The target is a CDGSH-type iron-binding zinc finger from Actinomycetota, possibly a single domain of the protein.

Target sequence: MIGPEESVTITAYPDGPLLVRGAAVIENSDGEPIPVSRRTVALCRCGLSTIKPFCDGTHKASGFRTDV

Starting antibody Fv, with heavy (H:) and light (L:) chains each numbered sequentially: VH: QVQLVQSGAEVKKPGSSVKVSCKASGGSIDDYLLSWVRQAPGQGLEWMGWIVAIYGMTNYAQKFQGRVIITADESSNTAYMELNSLKSEDTAVYYCAKRTIFTPDSDDDDNNIALDIWGQGTMVTVSS VL: DIVLTQTPLSLPVSLGDQASISCRSSQSVEFGEGLYLFHWYLQKPGQSPKLLIYKVSNRYSGVPDRFSGSGSGTDFTLKISRVEAEDLGVYFCSQLSYSPPITFGAGTKLELK

Computed backbone of the complex, before any changes:
């Protein structure tokens, strides 16, 4: 059970990434932790990022849309 | 205005290493994907690798894998490229160049996904 | 690997001429849904490269409207409607992809006849 100080929130940014705040561990497909220097990260939703799984702004370049 | 200022020219012997710095002003390197690109005398541009400072994520061109180390120091707003086991064919001007990535603290629209700001270049000469 | 082939490698012009530079990729550089991460840079003598055109056809800030870019698939073109002295230098096409992340064409030197 995650306590209040250790909770993780995930916010779906309109037309953009998932914003992950808190003490989350991001792993690659082999289950290895990906180094992250900050507690807030942006995960790609558009599928086009050049730095997957993280957002690099390609969603804007592609005109990616979600429900707003 | 964003500027990238690189360290000065270096003369190196074969087998040694060089570490070139790239300091940003007018912006934070945490917002950038920083690439290193070199240009041998009379030649074209050759991409070496990049770093995404905020994630500590690097990607190296296959030709340089095992010889290049790209790092960033967020506290000094400076990126570094170290090239080891230098050869005469490594004589070139070394550029840092950036593109802005999406960050959680930025609501600014940036459709520019190219290398929009370049450093002035650092001449590295490997003699003998 | 994606190879970008520029033609011509040298383009002699008179001031006021129209100039056209081609860049062909060895495979499609489409990033999905009509997106091409394809760019043009100008390197003037003694200077760093500068971004000129991004995403095929978008002029970077401060770039005059005499510059235009076009293309899709594997074939891309940069045009200058009336060459000025400040336009002289070497033009590089570039692409962003998943593997390899960045490649450049060999360059086209725009020079006076």
């Amino acid at each position: 059970m995650i306590g209040p100080e250790e909770s993780v929130t995930i916010t779906a940014y309109p037309d953009g990434p998932l914003l992950v705040r808190g003490a989350a561990v991001i792993e690659n497909s082999d289950g290895e932790p990906i180094p992250v220097s900050r507690r807030t990260v942006a995960l790609c939703r558009c599928g086009l990022s050049t730095i997957k799984p993280f957002c690099d702004g390609t969603h804007k370049a592609s005109g990616f849309r979600t429900d707003v | 205005q964003v500027q990238l200022v690189q360290s000065g020219a270096e003369v190196k012997k074969p087998g040694s290493s060089v570490k070139v710095s790239c300091k940003a002003s007018g912006g934070s390197i945490d917002d950038y994907l920083l690439s290193w690109v070199r240009q041998a005398p009379g030649q074209g541009l050759e991409w070496m690798g990049w770093i995404v400072a905020i994630y500590g994520m690097t990607n190296y061109a296959q030709k340089f894998q095992g010889r290049v180390i790209i790092t960033a120091d967020e506290s000094s707003n400076t990126a570094y490229m170290e090239l080891n086991s230098l050869k005469s064919e490594d004589t070139a001007v070394y550029y840092c160049a950036k593109r802005t990535i999406f960050t959680p603290d930025s609501d600014d629209d940036d459709n520019n996904i190219a290398l929009d700001i370049w450093g002035q270049g650092t001449m590295v000469t490997v003699s003998s | 690997d994606i190879v970008l082939t520029q033609t011509p490698l040298s383009l002699p012009v008179s001031l006021g001429d129209q100039a056209s530079i081609s860049c062909r990729s060895s495979q499609s550089v489409e990033f999905g849904e009509g997106l091409y991460l394809f760019h043009w840079y100008l390197q003037k003598p003694g200077q760093s490269p500068k971004l000129l055109i991004y995403k095929v056809s978008n002029r970077y800030s401060g770039v005059p409207d005499r510059f235009s870019g076009s293309g899709s698939g594997t074939d891309f073109t940069l045009k200058i409607s009336r060459v000025e002295a400040e336009d002289l230098g070497v033009y590089f096409c570039s692409q962003l992809s998943y593997s390899p992340p960045i490649t450049f064409g060999a360059g086209t030197k725009l020079e006076l006849k």

Every structure here is a computer model, and every binding outcome is a prediction drawn from such models.

We begin with H:D107->P + H:N111->Y + L:F31->H. In CDR-H3, H:D107 has no lasting contact and H:N111 grazes the target's K60 and A61. In CDR-L1, L:F31 rests on the target's L48, T50 and T58. Is predicted binding diminished in this candidate?

Result: No, it is enhanced, and this becomes the working design. L:H31 stays against L48 and hydrogen-bonds to its backbone, which phenylalanine's ring cannot do. Neither new heavy-chain residue holds a contact, so histidine is the visible explanation, though the three substitutions are not tested separately.

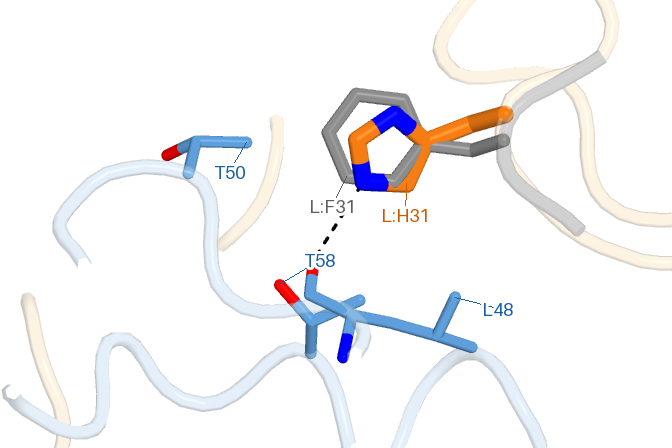
L:F31->H beside target L48, T50 and T58, with the old side chain gray, the new one orange and target residues blue. Only one of the repeated predictions is pictured each time, with dashes for its possible hydrogen bonds; the text follows the consensus of the predictions, so the two can differ.

Now take H:F102->W + H:T103->N in CDR-H3. H:F102 lies against the target's Y13, P17, A42, C55 and H59, while H:T103 just brushes R38. Does the pair weaken the modelled interaction?

Result: No, it tightens, and both are carried forward. H:W102 keeps those partners, adds L19, D56 and G57, and hydrogen-bonds to H59; H:N103 still only brushes R38. Elsewhere, H:D108 gains a salt bridge to target K60. The larger indole, with its NH donor, probably fills this site better, although asparagine may contribute.

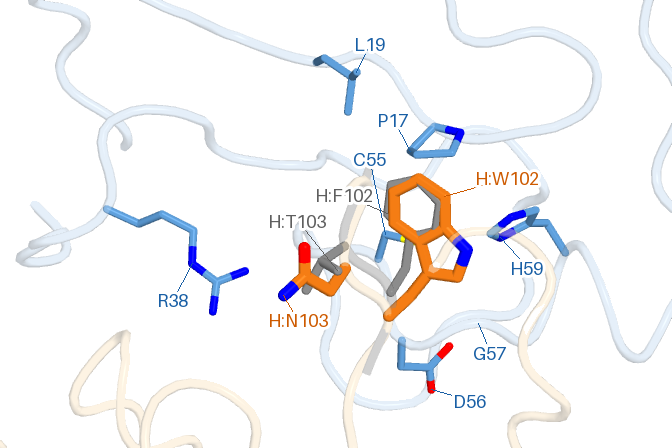
H:F102->W + H:T103->N, with target P17, L19, R38, C55, D56, G57 and H59.

Consider H:I101->F + H:W102->F. H:I101 sits on the target's I51, and H:W102 has the broad footing just described. What is your verdict on predicted binding: a help, a hindrance, or neither?

Result: A hindrance, so the working design stands. H:F101 adds D56, but H:F102 lacks Y13, L19, G57 and the hydrogen bond to H59. The H:D108 salt bridge also goes. The smaller ring at H:102 is a plausible cause, though H:F101 may share the blame.

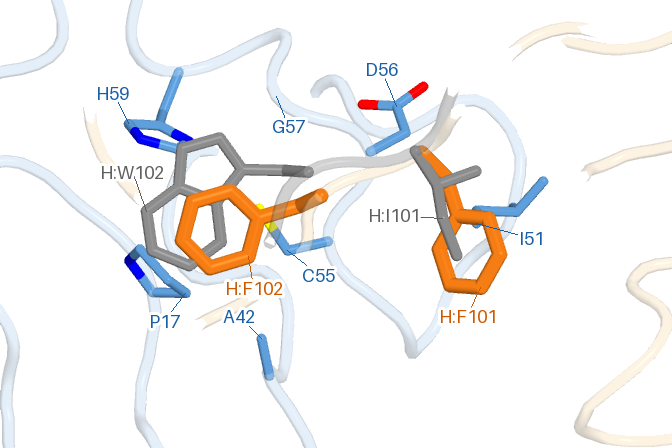
H:I101->F + H:W102->F, with target P17, A42, I51, C55, D56, G57 and H59.

In CDR-H2, H:M57 leans on the target's I51 and F54. Does H:M57->L represent an improvement in predicted binding?

Result: No, it is about the same, and methionine stays. H:L57 only skims I51 and leaves F54. That packing apparently matters little, or leucine compensates in a way the contacts do not show.

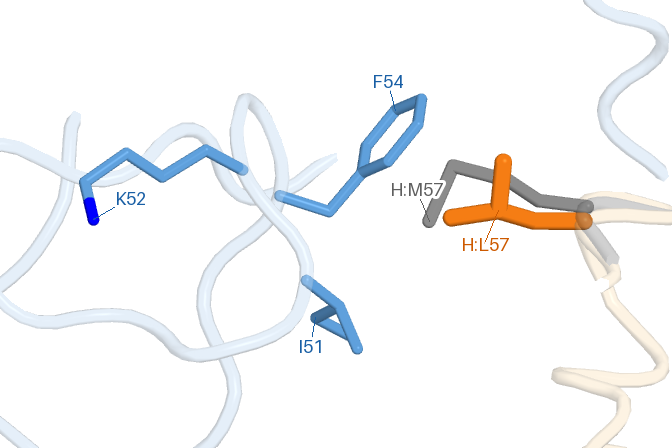
H:M57->L, with target I51, K52 and F54.

Next comes H:Y55->L + H:W102->Y + L:L35->S. H:Y55 in CDR-H2 covers the target's V36 and F54, H:W102 occupies its site around P17 and H59, and L:L35 in CDR-L1 meets T58 and A61. Would you label this a predicted gain, a loss, or neutral?

Result: A large loss, and nothing is kept. The model finds no reliable pose, so new contacts cannot be read. Shrinking three packing side chains at once may remove too much support.

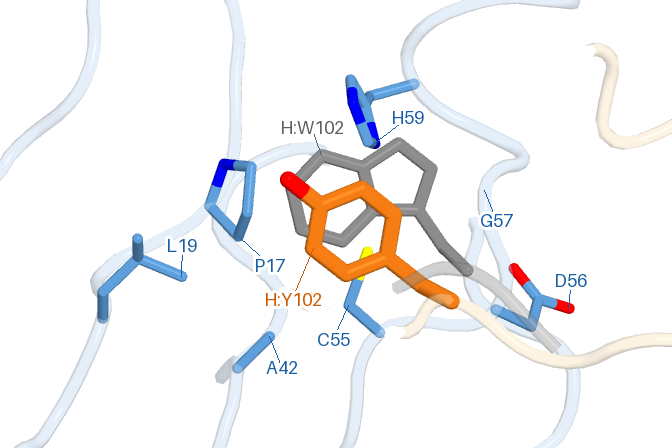
H:W102->Y, with target P17, L19, A42, C55, D56, G57 and H59.

H:I54, in CDR-H2, rests against the target's R38. How should H:I54->V rank against the working design in predicted binding?

Result: Above it, and valine is adopted. H:V54 keeps R38 and gains a backbone-to-backbone hydrogen bond with the target's S37. Being one carbon smaller, it probably lets the two main chains draw closer.

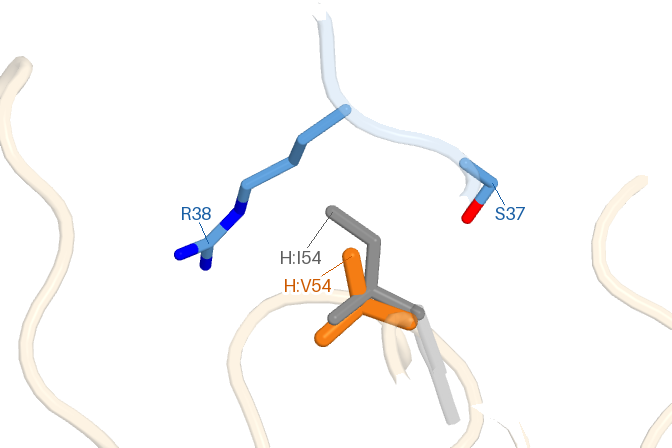
H:I54->V, with target S37 and R38.

Take H:L33->R + H:Y55->D + L:L35->I. H:L33 in CDR-H1 grazes the target's I51, H:Y55 now covers V36, I51 and F54, and L:L35 lies on A61 and S62. Is predicted binding diminished?

Result: Yes, severely, and the candidate is dropped. No dependable pose emerges. Placing two charges beside a hydrophobic patch is likely costly, since they would have to shed water, but no single substitution can be blamed.

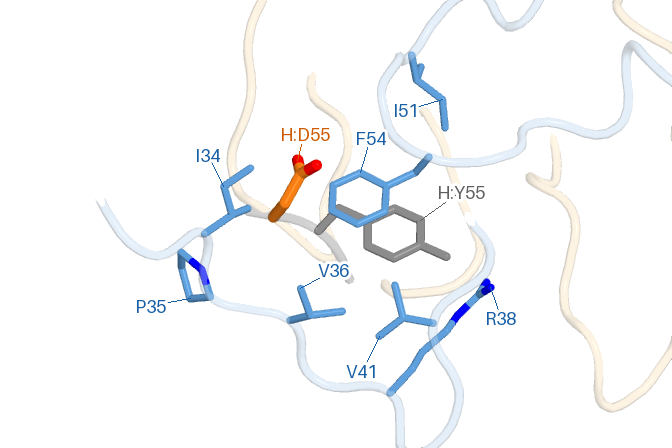
H:Y55->D, with target I34, P35, V36, R38, V41, I51 and F54.

Now try H:Y55->F + H:W102->M. The tyrosine covers the target's V36, I51 and F54; the tryptophan spans its site from Y13 to H59, with backbone hydrogen bonds to R38 and D56. Does this weaken the computed interaction?

Result: Yes, greatly, so both aromatics stay as they were. H:F55 trades I51 for I34. H:M102 keeps only P17, C55 and the bond to R38, while H:V54 loses its bond to S37. A slender, flexible side chain seems a poor replacement for the broad indole, though two things change here.

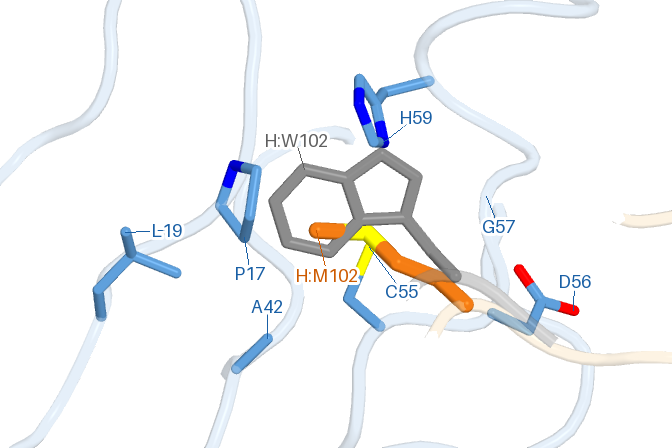
H:W102->M, with target P17, L19, A42, C55, D56, G57 and H59.

What of H:Y55->F alone, which removes just the hydroxyl from the ring on the target's V36, I51 and F54? Is it predicted to help, hinder, or do neither?

Result: It hinders, and tyrosine is retained. H:F55 holds V36 and F54 but loses I51, suggesting that the hydroxyl helps seat the ring. The drop is smaller than in the previous candidate, which implies that H:W102->M does damage of its own there.

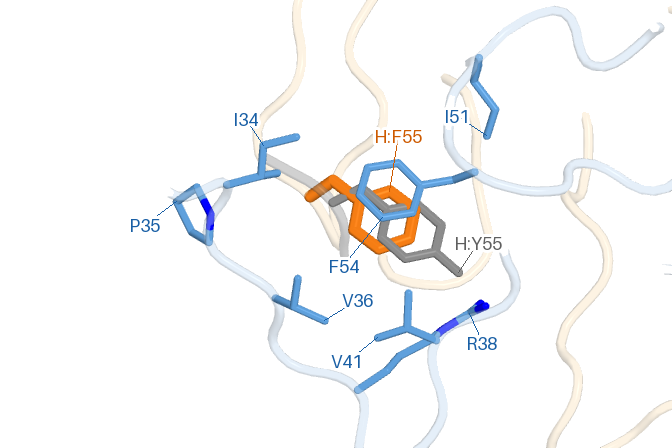
H:Y55->F, with target I34, P35, V36, R38, V41, I51 and F54.

In CDR-L1, L:L37 makes only glancing contact with the target's T50. Does L:L37->T improve predicted binding?

Result: No, it is a regression, and leucine stays. L:T37 has no lasting contact, and H:I113 shifts from the target's T58 to A61. Leucine may brace the neighbouring loops, since its direct contact hardly explains the effect.

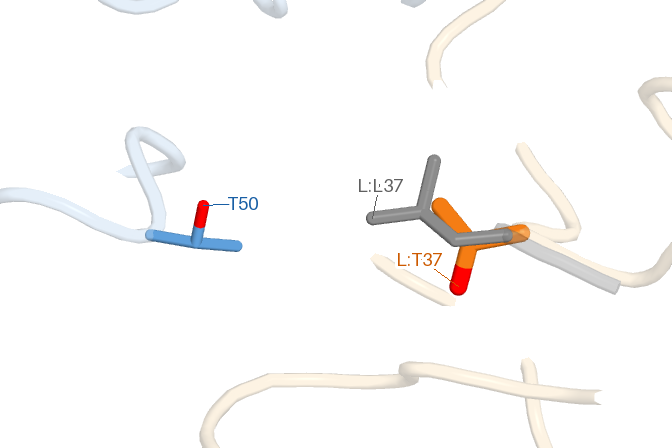
L:L37->T, with target T50.

H:P107, introduced with the first candidate, now rests on the target's Y13. Is H:P107->L a predicted gain, a loss, or neutral?

Result: A loss, so proline remains. H:L107 does not hold the target, and H:W102 loses A42 and D56 while picking up K60. Proline restricts the backbone, and may thereby keep this long CDR-H3 in a shape that seats the tryptophan.

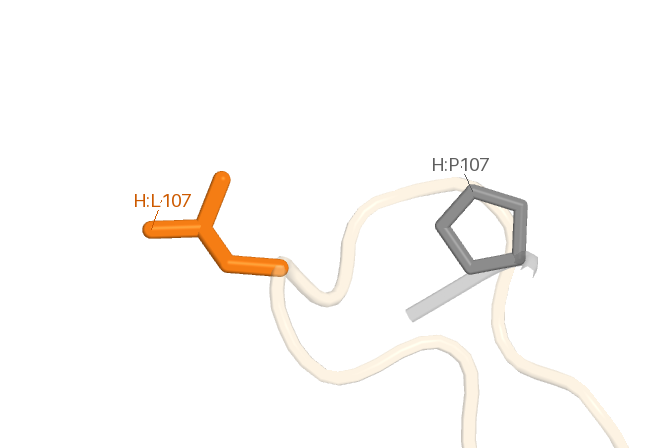
H:P107->L, with the old binder laid onto the new pose and no target residue close enough to draw.

Consider H:V54->K + H:Y111->A + L:K55->N. H:V54 bonds to the target's S37 backbone and packs against R38. H:Y111 grazes K60, and L:K55 in CDR-L2 grazes A61. Where should this candidate rank in predicted binding?

Result: Below the working design, which is unchanged. H:K54 bonds to the T40 backbone instead, and the other two new residues make only faint contact. H:D30 and H:D31 lose their links to R38, and H:E74 its bond to S37. A long, positive side chain beside the target's arginine may disturb this network, though lysine is not tested alone.

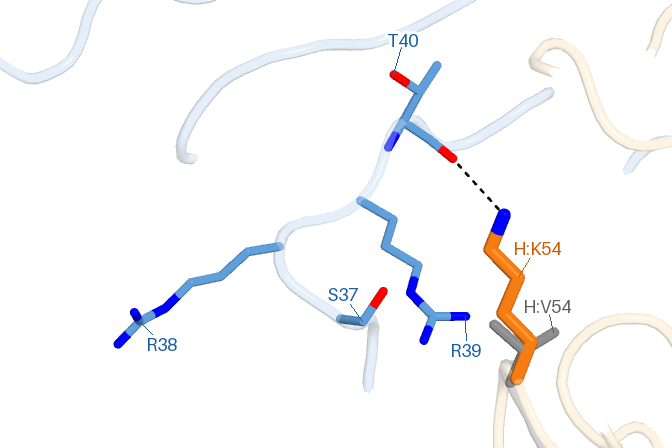
H:V54->K, with target S37, R38, R39 and T40.

Next is H:I113->Q + L:G32->V. H:I113 in CDR-H3 sits on the target's T58, and L:G32 in CDR-L1 just reaches L48. Is modelled binding diminished?

Result: Yes, sharply, and neither is kept. Yet H:Q113 hydrogen-bonds to T58 and L:V32 packs against L48 and S62, while H:I101 loses D56. The contacts do not explain so large a drop; burying an amide or losing glycine's backbone freedom might.

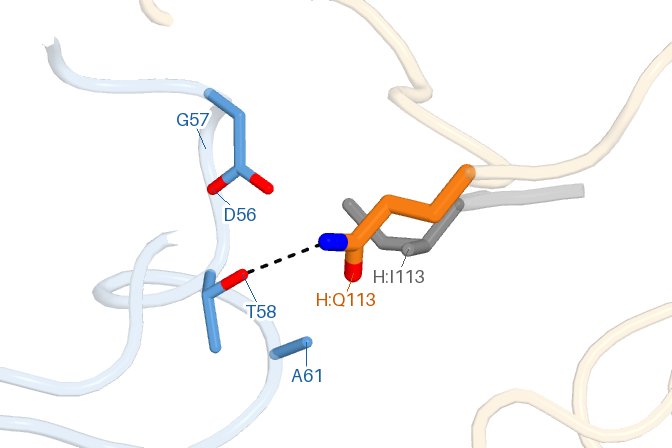
H:I113->Q, with target D56, G57, T58 and A61.

Return to H:L33, at the fringe of the target's I51. Does H:L33->N weaken the predicted interaction?

Result: Yes, it does, and leucine stays. H:N33 still grazes I51, but H:W50 loses that residue, H:E74 loses S37 and H:I113 loses T58. Leucine may provide nonpolar support for the surrounding binder residues, which would also fit the earlier candidate carrying arginine here.

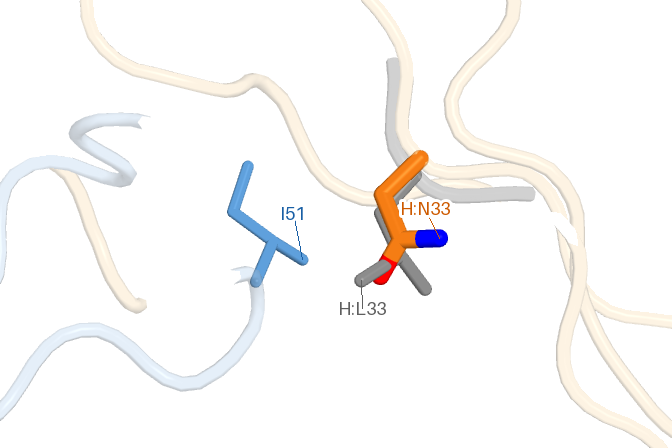
H:L33->N, with target I51.

In CDR-H2, H:G56 lies just within reach of the target's P35. What is your verdict on H:G56->S: a predicted help, a hindrance, or neither?

Result: A help, and serine joins the working design. H:S56 packs against P35 and hydrogen-bonds to its backbone. A small hydroxyl side chain seems to bridge the gap to an available carbonyl without crowding it.

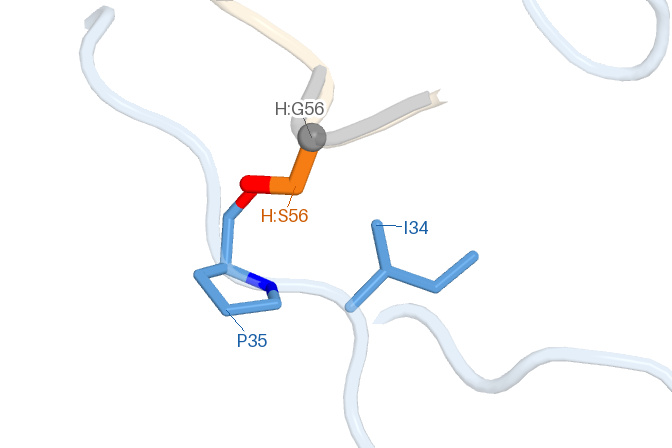
H:G56->S, with target I34 and P35.

Now take H:D30->N + H:D108->S + H:D109->S. In CDR-H1, H:D30 bonds through its backbone to the target's R38. In CDR-H3, H:D108 forms a salt bridge with K60, which H:D109 only brushes. Is this an improvement in predicted binding?

Result: No, a regression, and the aspartates remain. H:N30 preserves the backbone bond, but neither serine holds the target, and H:W102 loses R38, A42 and D56. Removing negative charge near R38 and K60 probably costs attraction, though the individual shares are unknown.

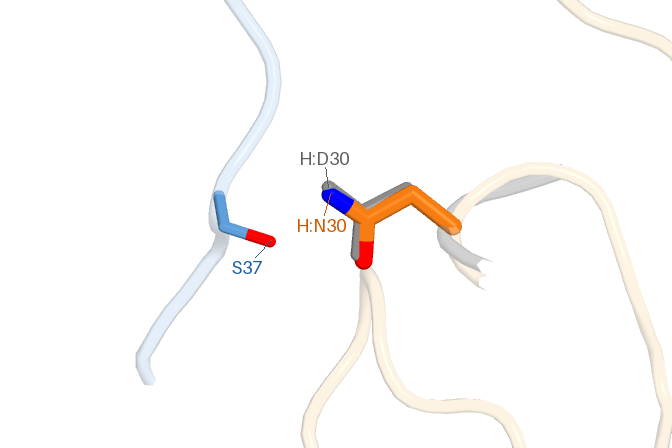
H:D30->N, with target S37.

The best design overall carries H:I54->V + H:G56->S + H:F102->W + H:T103->N + H:D107->P + H:N111->Y + L:F31->H. It is predicted to bind far better than the starting antibody, with a confidently modelled interface.

Its sequence: VH: QVQLVQSGAEVKKPGSSVKVSCKASGGSIDDYLLSWVRQAPGQGLEWMGWIVAVYSMTNYAQKFQGRVIITADESSNTAYMELNSLKSEDTAVYYCAKRTIWNPDSPDDDYNIALDIWGQGTMVTVSS VL: DIVLTQTPLSLPVSLGDQASISCRSSQSVEHGEGLYLFHWYLQKPGQSPKLLIYKVSNRYSGVPDRFSGSGSGTDFTLKISRVEAEDLGVYFCSQLSYSPPITFGAGTKLELK

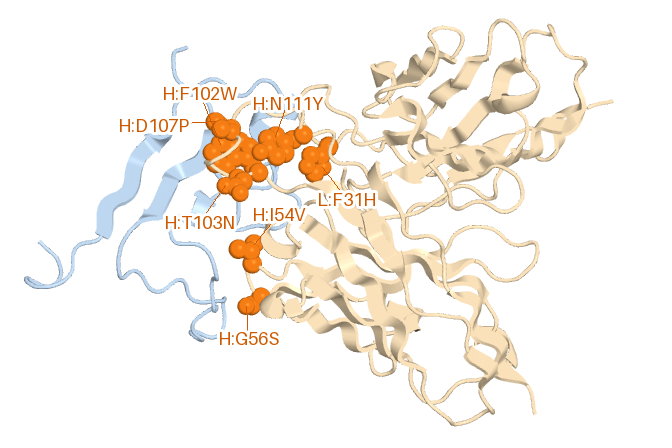
The whole final complex, with the target pale blue, the binder pale orange and side chains that differ from the start as orange spheres.

So what does this target want? The predictions favor a broad aromatic, tryptophan, at H:102, in the site lined by the target's Y13, P17, L19, A42 and C55 through H59, with proline at H:107 apparently supporting the loop. They favor tyrosine at H:55 against target V36 and F54; in the final model it also hydrogen-bonds to the A42 backbone. Around target I51, they favor the nonpolar cluster of H:W50, H:V52, H:M57 and H:I101, with leucine tolerated at H:57.

At the edges, the models favor compact residues that reach the target's backbone: valine at H:54 for S37, serine at H:56 for P35 and, less certainly, histidine at L:31 for L48. The final model also pairs opposite charges, H:D31 with target R38, H:D108 with K60 and H:R99 with D56.

The predictions argue against shrinking H:W102, removing the H:Y55 hydroxyl, or making the lightly touching H:L33 and L:L37 polar. On evidence from combined substitutions only, they also discourage charge at H:54 or H:55, stripping away the aspartates that face R38 and K60, and replacing H:I113 together with L:G32.